The target is a DUF7716 domain-containing protein from Serratia.

Target sequence: MEEEIKMITLKLAEVLDNPEGIDWRHALYLPSNKETWNINVLALVMDPDDVDSDEPDADPEEVKKMGYMYVLTMQDVNSVVENIREQKNIISSEELYEALMFYYRNDAFIVV

Starting antibody Fv, with heavy (HC) and light (LC) chains each numbered sequentially: VH: EVQLLESGPELVRLGASVKVSCKASGYTFTSLAMYWVKQSHGKSLEWIGYISTNTGDTSYNQKFKGKATLTVDKSSSTAFMHLNSLTSEDSAVYYCARFMGEPGSPRLVAYWGQGTSVTVSS VL: DIVMTQAAPSVPVTPGESVSISCRSSKSLQRRPGQTFLYWFLQRPGQSPQLLIYRASNRASGVPDRFSGSGSGTAFTLRISKVEAEDVGVYYCMQMRRTPYTFGGGTKLDVK

Predicted starting complex, target first:
Amino acid sequence: MEEEIKMITLKLAEVLDNPEGIDWRHALYLPSNKETWNINVLALVMDPDDVDSDEPDADPEEVKKMGYMYVLTMQDVNSVVENIREQKNIISSEELYEALMFYYRNDAFIVV
Amino acid sequence: EVQLLESGPELVRLGASVKVSCKASGYTFTSLAMYWVKQSHGKSLEWIGYISTNTGDTSYNQKFKGKATLTVDKSSSTAFMHLNSLTSEDSAVYYCARFMGEPGSPRLVAYWGQGTSVTVSS
Amino acid sequence: DIVMTQAAPSVPVTPGESVSISCRSSKSLQRRPGQTFLYWFLQRPGQSPQLLIYRASNRASGVPDRFSGSGSGTAFTLRISKVEAEDVGVYYCMQMRRTPYTFGGGTKLDVK
């Protein structure tokens, strides 16, 4: 019997290193306490629409139980990573994180 | 510099099939999804679905599931949409599109193909 | 499915005037404060659609400052100040909050 994997847990650095290897229909979740955010934080990735509610802030029970909040779609994450990769050949994990946070805060792509 | 070039107009018979192509250039093809949109004459736009150009994973509007099949060929940087069992209701202009951060700009941009007219005749 | 409604099928305007185009959604398009999945497109006669506004209020690359978007729940407005002759076309709103993604019926800007 095969089970569908609903939620993936991995370091944020791993998400940013290969976002295209993650289902584009899914979303990135990070801990609700933004003070804990860094490149090494554990991220959750799962279908943001795996909910029974139409409420605008509805989250899957799995991420709510862990105290995580919605950050961005994986499509957005891919766009951020692709954008900075088009600007530089060598990009550190910290630069990827900065690009992600800039987009999250500004709805804009960092220009380096 | 970024371009999406679609295949030319199609005049096809009722019940036949057609395959629309969308060739990408000027950016890395495999990193972002390709969207497909239908516009019937004098009507609004309808989202057909999108495809991951890296994995080939798709998401379809249920209305088009079974009608449209989306695929990609990474080696030619081309996305495809196959429409089967054509009826007059399938006559429309079909667009491929993608969203991306424009290099050197903090803003999002959308690139659209020029549209492929499909006309289904009896 | 989230229904997108543009109540006005056309809006007449004189060059140099300002105009607002309205769009409503059947469900909230907000995921969280500051993140609203509402997009505006212009389709000029004989052309492919052009992205004007993303995430309700952000201008896309290459879009003049006279275009602005607002709204955050189920009611949205595209404002065009100092309308120019090239602004003629059909304006569509689109939601990307939930699949299937859906468009409004369009509002034709009738520049006199």

All structures, and all verdicts on whether a change strengthens, weakens or maintains binding, are computed rather than measured.

## Mutant 1

HC T28N, F99N and P106F together are predicted to bind far worse than the starting design, which serves as the template. In the template, HC Thr28 hydrogen-bonds to target Glu86, HC Phe99 grazes target Ser79, and HC Pro106 pairs backbones with target Phe109 while resting on Val111. The mutant cannot be placed reliably, so the cause is unresolved.

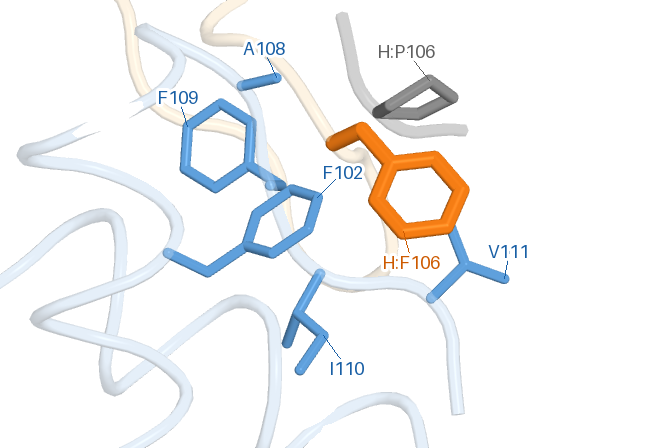
HC P106F overlaid on the template's pose, with the old side chain gray, the new one orange, and target residues including Phe109 and Val111 blue. Throughout, dashed lines are the polar contacts of just the one model drawn; the text counts only contacts that most of the models share.

## Mutant 2

LC Q30Y, R31M and Q35W bring a large predicted loss. The template's LC Arg31 forms a salt bridge with target Asp59, and LC Gln35 bonds to the backbone of target Val71, while LC Gln30 is peripheral. The new pose is uncertain, but neutral methionine cannot keep the salt bridge.

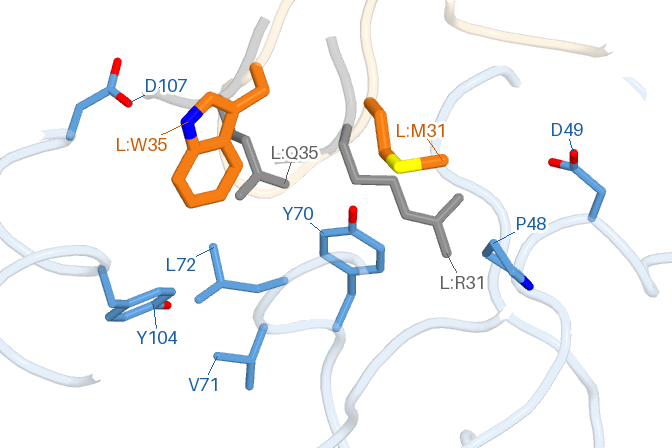
LC Q35W and R31M near target Asp49, Tyr70 and Val71.

## Mutant 3

With LC S28Y, R31V and R98W, the design underperforms in silico. LC Tyr28 keeps serine's contact with target Pro56, and LC Trp98 settles against target Asp49. LC Val31 still touches target Tyr70 but lacks arginine's bonds to Asp59 and the Ala58 backbone, and LC Arg97 releases the backbone of target Pro56. Packing seems a poor substitute for these polar links.

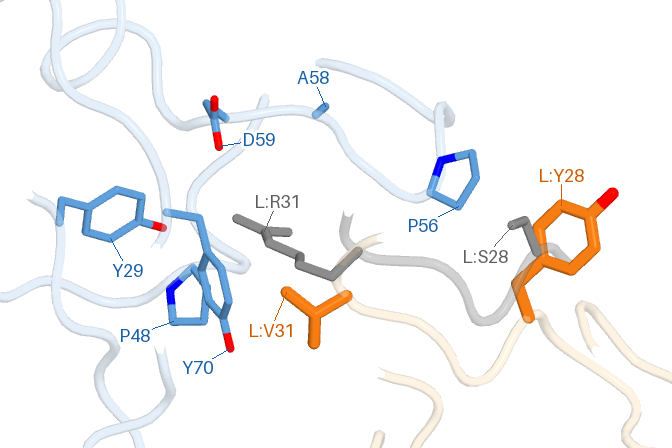
LC R31V and S28Y beside target Pro56, Asp59 and Tyr70.

## Mutant 4

Combining HC G104Y and L108T with LC N58D is predicted to diminish binding sharply. In the template, HC Leu108 lies against target Phe109 and LC Asn58 bonds to target Asp107. No dependable pose emerges, though aspartate might repel that acid, and tyrosine might strain a loop that had a flexible glycine.

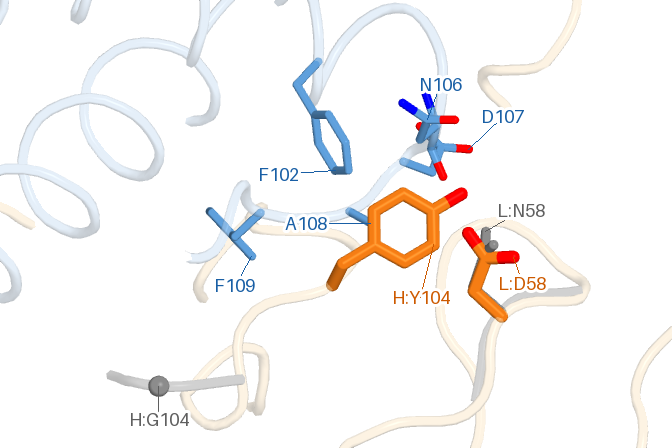
HC G104Y and LC N58D overlaid on the template's pose near target Asp107 and Phe109.

## Mutant 5

HC S31H and A33I with LC N58Y give a predicted loss. HC His31 trades serine's hydrogen bond to target Glu82 for bonds to Glu20 and Arg85, while HC Ile33 stays on target Trp24 and LC Tyr58 on target Asp107. Contacts lapse elsewhere, including HC Leu32 with target Asn78, so the larger residues may shift the fit.

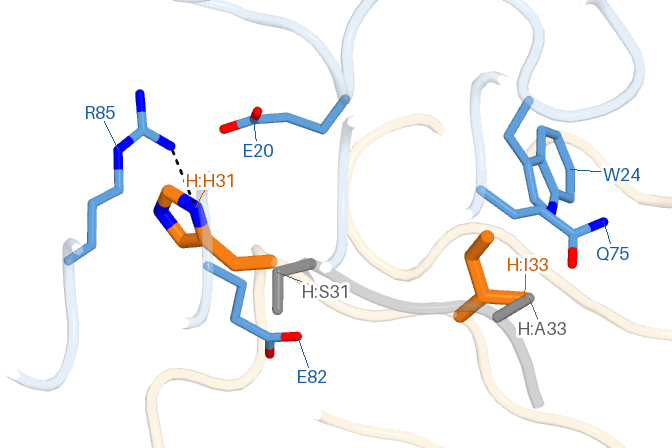
HC S31H and A33I with target Glu20, Trp24, Glu82 and Arg85.

## Mutant 6

Predicted binding is essentially unchanged by HC L32N and N54R plus LC S28T, and the template is retained. HC Asn32 exchanges leucine's broad packing for a hydrogen bond to target Glu82. HC Arg54 bonds to target Asn18 instead of the Glu20 backbone, and LC Thr28 leaves target Pro56. Gains and losses may cancel.

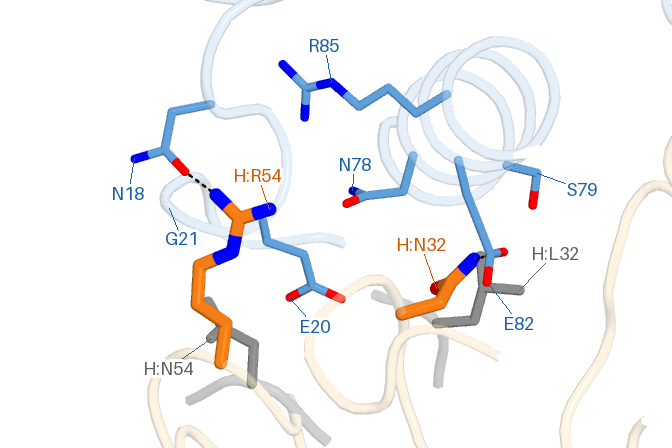
HC L32N and N54R near target Asn18, Glu20 and Glu82.

## Mutant 7

The mutant carrying HC L32F, S52W and F99L is predicted to bind worse. HC Trp52 gains contacts with target Glu20 and Asn78 but lacks serine's hydrogen bond to Trp24, and HC Leu99 makes no lasting contact. Where HC Leu32 spans target Trp24, Asn78, Ser79 and Glu82, phenylalanine reaches only Glu82, suggesting that a rigid ring fits poorly.

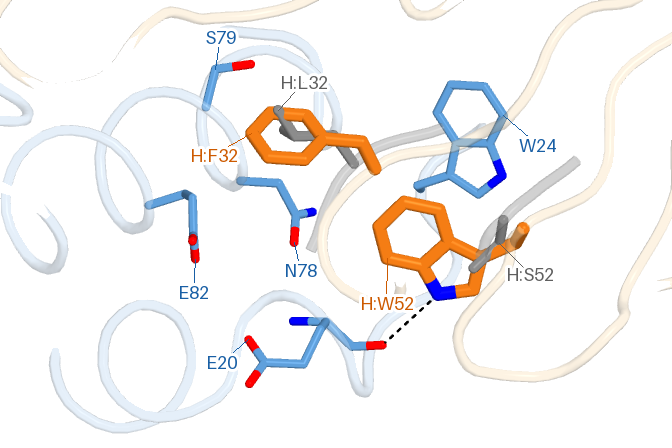
HC L32F and S52W among target Glu20, Trp24, Asn78 and Glu82.

## Mutant 8

HC T58E and S105I with LC R31N underperform heavily in silico. In the template, HC Thr58 bonds through its backbone to target Arg25, and HC Ser105 only skims the surface. The mutant's placement is unreliable, but asparagine lacks the reach and charge with which LC Arg31 engages target Asp59.

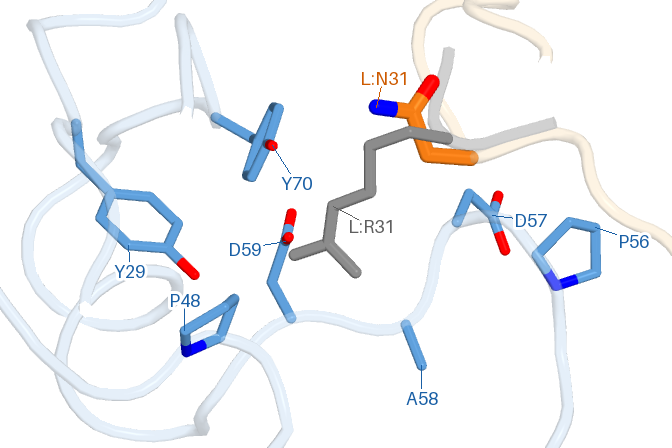
LC R31N overlaid on the template's pose beside target Ala58, Asp59 and Tyr70.

## Mutant 9

A large predicted loss follows HC S31F with LC R31K and R32K. The template uses HC Ser31 to bond to target Glu82 and LC Arg32 to bond to target Tyr104. Lysine preserves charge, so arginine's flat, hydrogen-bonding head may matter, but without a trustworthy pose the phenylalanine is equally suspect.

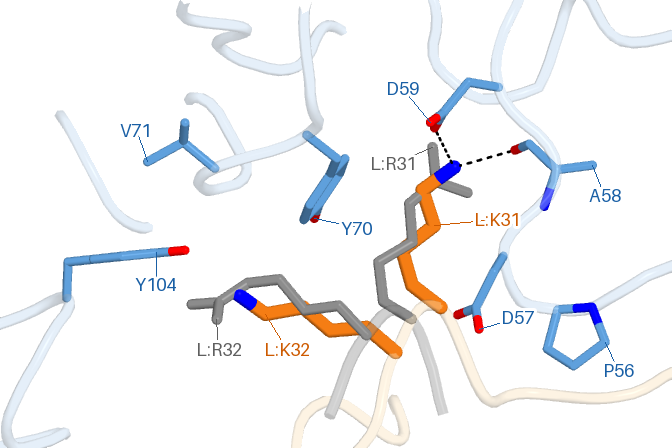
LC R31K and R32K near target Asp59, Tyr70 and Tyr104.

## Mutant 10

HC M100N and S105G with LC M96Q are predicted to bind much worse. None of the original residues has more than a glancing contact, and the mutant has no reliable pose, so contacts do not explain the result.

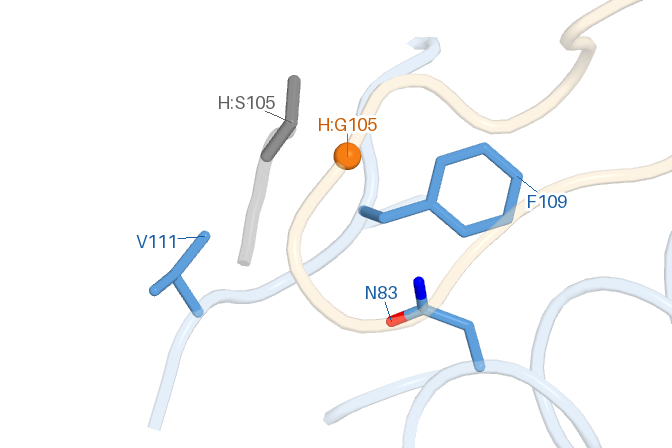
HC S105G overlaid on the template's pose near target Asn83, Phe109 and Val111.

## Mutant 11

Introducing HC P106S with LC R32K and R55Q is predicted to diminish binding greatly. HC Ser106 keeps the backbone bond to target Phe109 but leaves Val111, and LC Lys32 touches target Tyr104 without the former hydrogen bond. LC Gln55 forfeits arginine's salt bridges to target Asp76 and Asp107, plausibly a major cost.

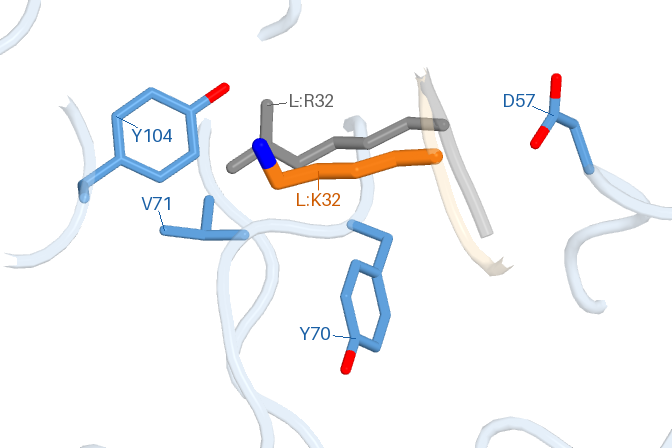
LC R32K beside target Tyr70 and Tyr104.

## Mutant 12

With HC L32F, A33T and T55K, the design underperforms by a wide margin in silico. HC Phe32 loses leucine's contacts with target Trp24 and Asn78, HC Thr33 only brushes the tryptophan that alanine lay against, and HC Lys55 remains marginal. Looser packing around target Trp24 may be responsible.

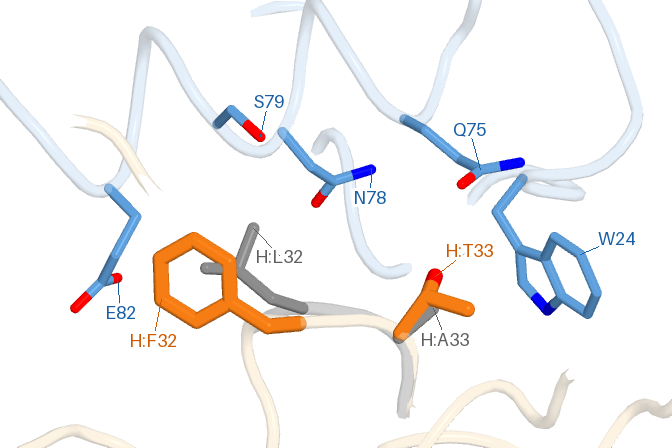
HC L32F and A33T with target Trp24, Ser79 and Glu82.

## Mutant 13

HC G101S and S105L with LC Y54K produce a steep predicted loss. In the template, the HC Gly101 backbone bonds to target Asn83, and the framework residue LC Tyr54 bonds to the backbone of target Asp107. Either link could be disturbed, but the modelled complex is too uncertain to tell.

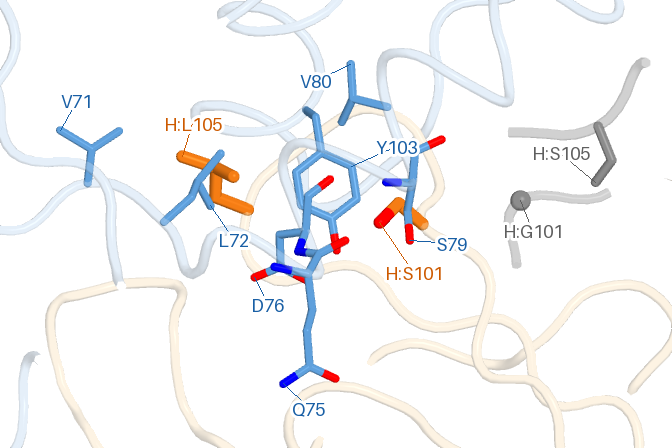
HC G101S and S105L overlaid on the template's pose near target Asp76, Ser79 and Tyr103.

## Mutant 14

HC A33V, S52R and T58W are predicted to boost binding, and this mutant becomes the template. Whereas HC Ser52 engages only target Trp24, arginine lies along Glu20 and Trp24 and bonds to Asn78 and the backbones of Pro19, Glu20 and Ile22. Its long side chain, rich in hydrogen-bond donors, suits exposed carbonyls and probably contributes, although no mutant isolates it. HC Val33 stays on target Trp24, while HC Trp58 loses the bond to target Arg25.

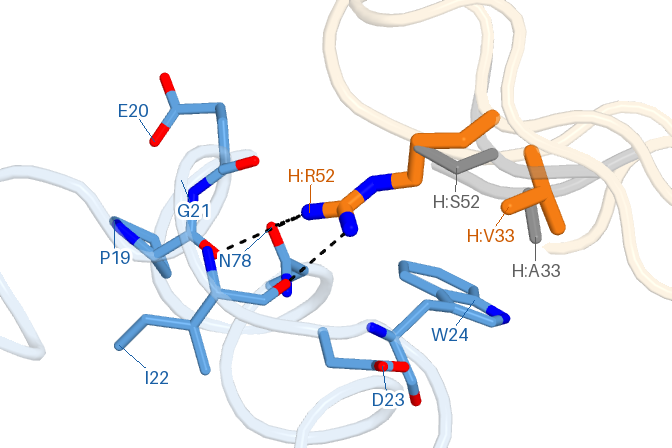
HC S52R and A33V among target Pro19, Glu20, Ile22 and Trp24.

## Mutant 15

Adding HC Y50T, R98Q and S105H gives a mutant that outperforms the template in silico and replaces it. HC Thr50 retains tyrosine's contact with target Trp24, HC His105 stays peripheral, and HC Gln98 gives up a salt bridge that arginine makes with target Glu82 in the preceding template. The benefit may be indirect: HC Tyr35 and the HC Trp58 backbone recover bonds to target Gln75 and Arg25, respectively, and HC Ser59 meets target Trp24. The smaller threonine perhaps lets its neighbours settle closer.

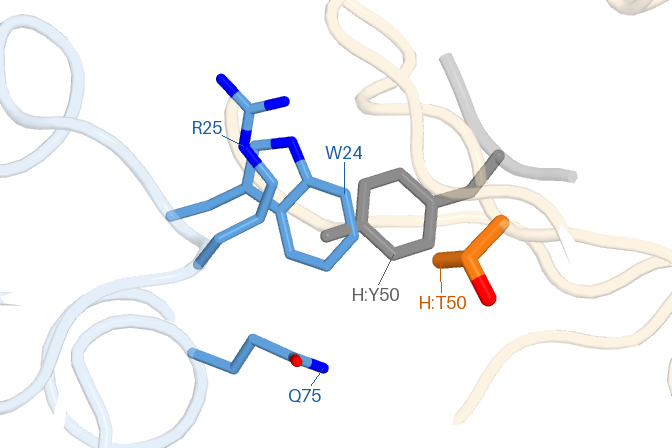
HC Y50T beside target Trp24, Arg25 and Gln75.

## Mutant 16

HC R52V and L108Y with LC R31Q are predicted to bind far worse, and are not kept. HC Tyr108 adds hydrogen bonds to target Asp76 and Tyr103. However, HC Val52 cannot bond to the backbones of target Glu20 and Ile22, and LC Gln31 loses the template's links to target Asp49 and Ala58. Removing both arginines apparently outweighs the new bonds.

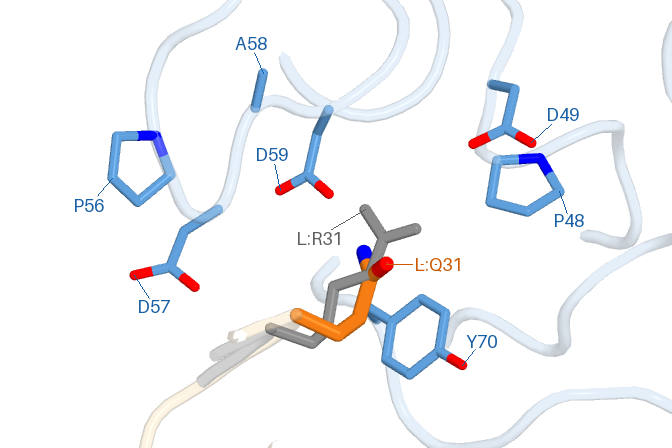
LC R31Q near target Asp49, Ala58 and Tyr70.

## The resulting design

Mutant 15 is the best design, carrying HC A33V, Y50T, S52R, T58W, R98Q and S105H with an unchanged LC. It is predicted to bind far better than the start, with a confidently modelled interface.

Final sequence: VH: EVQLLESGPELVRLGASVKVSCKASGYTFTSLVMYWVKQSHGKSLEWIGTIRTNTGDWSYNQKFKGKATLTVDKSSSTAFMHLNSLTSEDSAVYYCAQFMGEPGHPRLVAYWGQGTSVTVSS VL: DIVMTQAAPSVPVTPGESVSISCRSSKSLQRRPGQTFLYWFLQRPGQSPQLLIYRASNRASGVPDRFSGSGSGTAFTLRISKVEAEDVGVYYCMQMRRTPYTFGGGTKLDVK

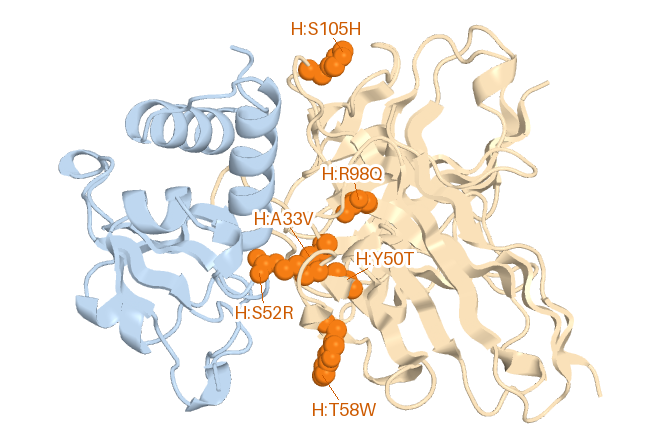
The whole final complex, with the target pale blue, the binder pale orange and side chains that differ from the start as orange spheres.

Because changes always come in groups, preferences at single positions are inferences. On the LC, the predictions favor arginines facing the target's acids and tyrosines: LC Arg31 at target Asp49 and Tyr70, LC Arg32 at target Tyr104, and LC Arg55 at target Asp76 and Asp107. Every mutant replacing one of these underperforms in silico, even with lysine.

On the HC, they favor Arg52 to bond to the backbones of target Glu20 and Ile22, with compact residues such as HC Val33 and Thr50 against target Trp24. HC position 32 suits leucine and may tolerate asparagine, while HC Gly101, Pro106 and Leu108 are best kept against target Asn83, Phe109 and Val111. The predictions argue against phenylalanine at HC position 32, and against trading the anchoring arginines' salt bridges and backbone bonds for packing alone.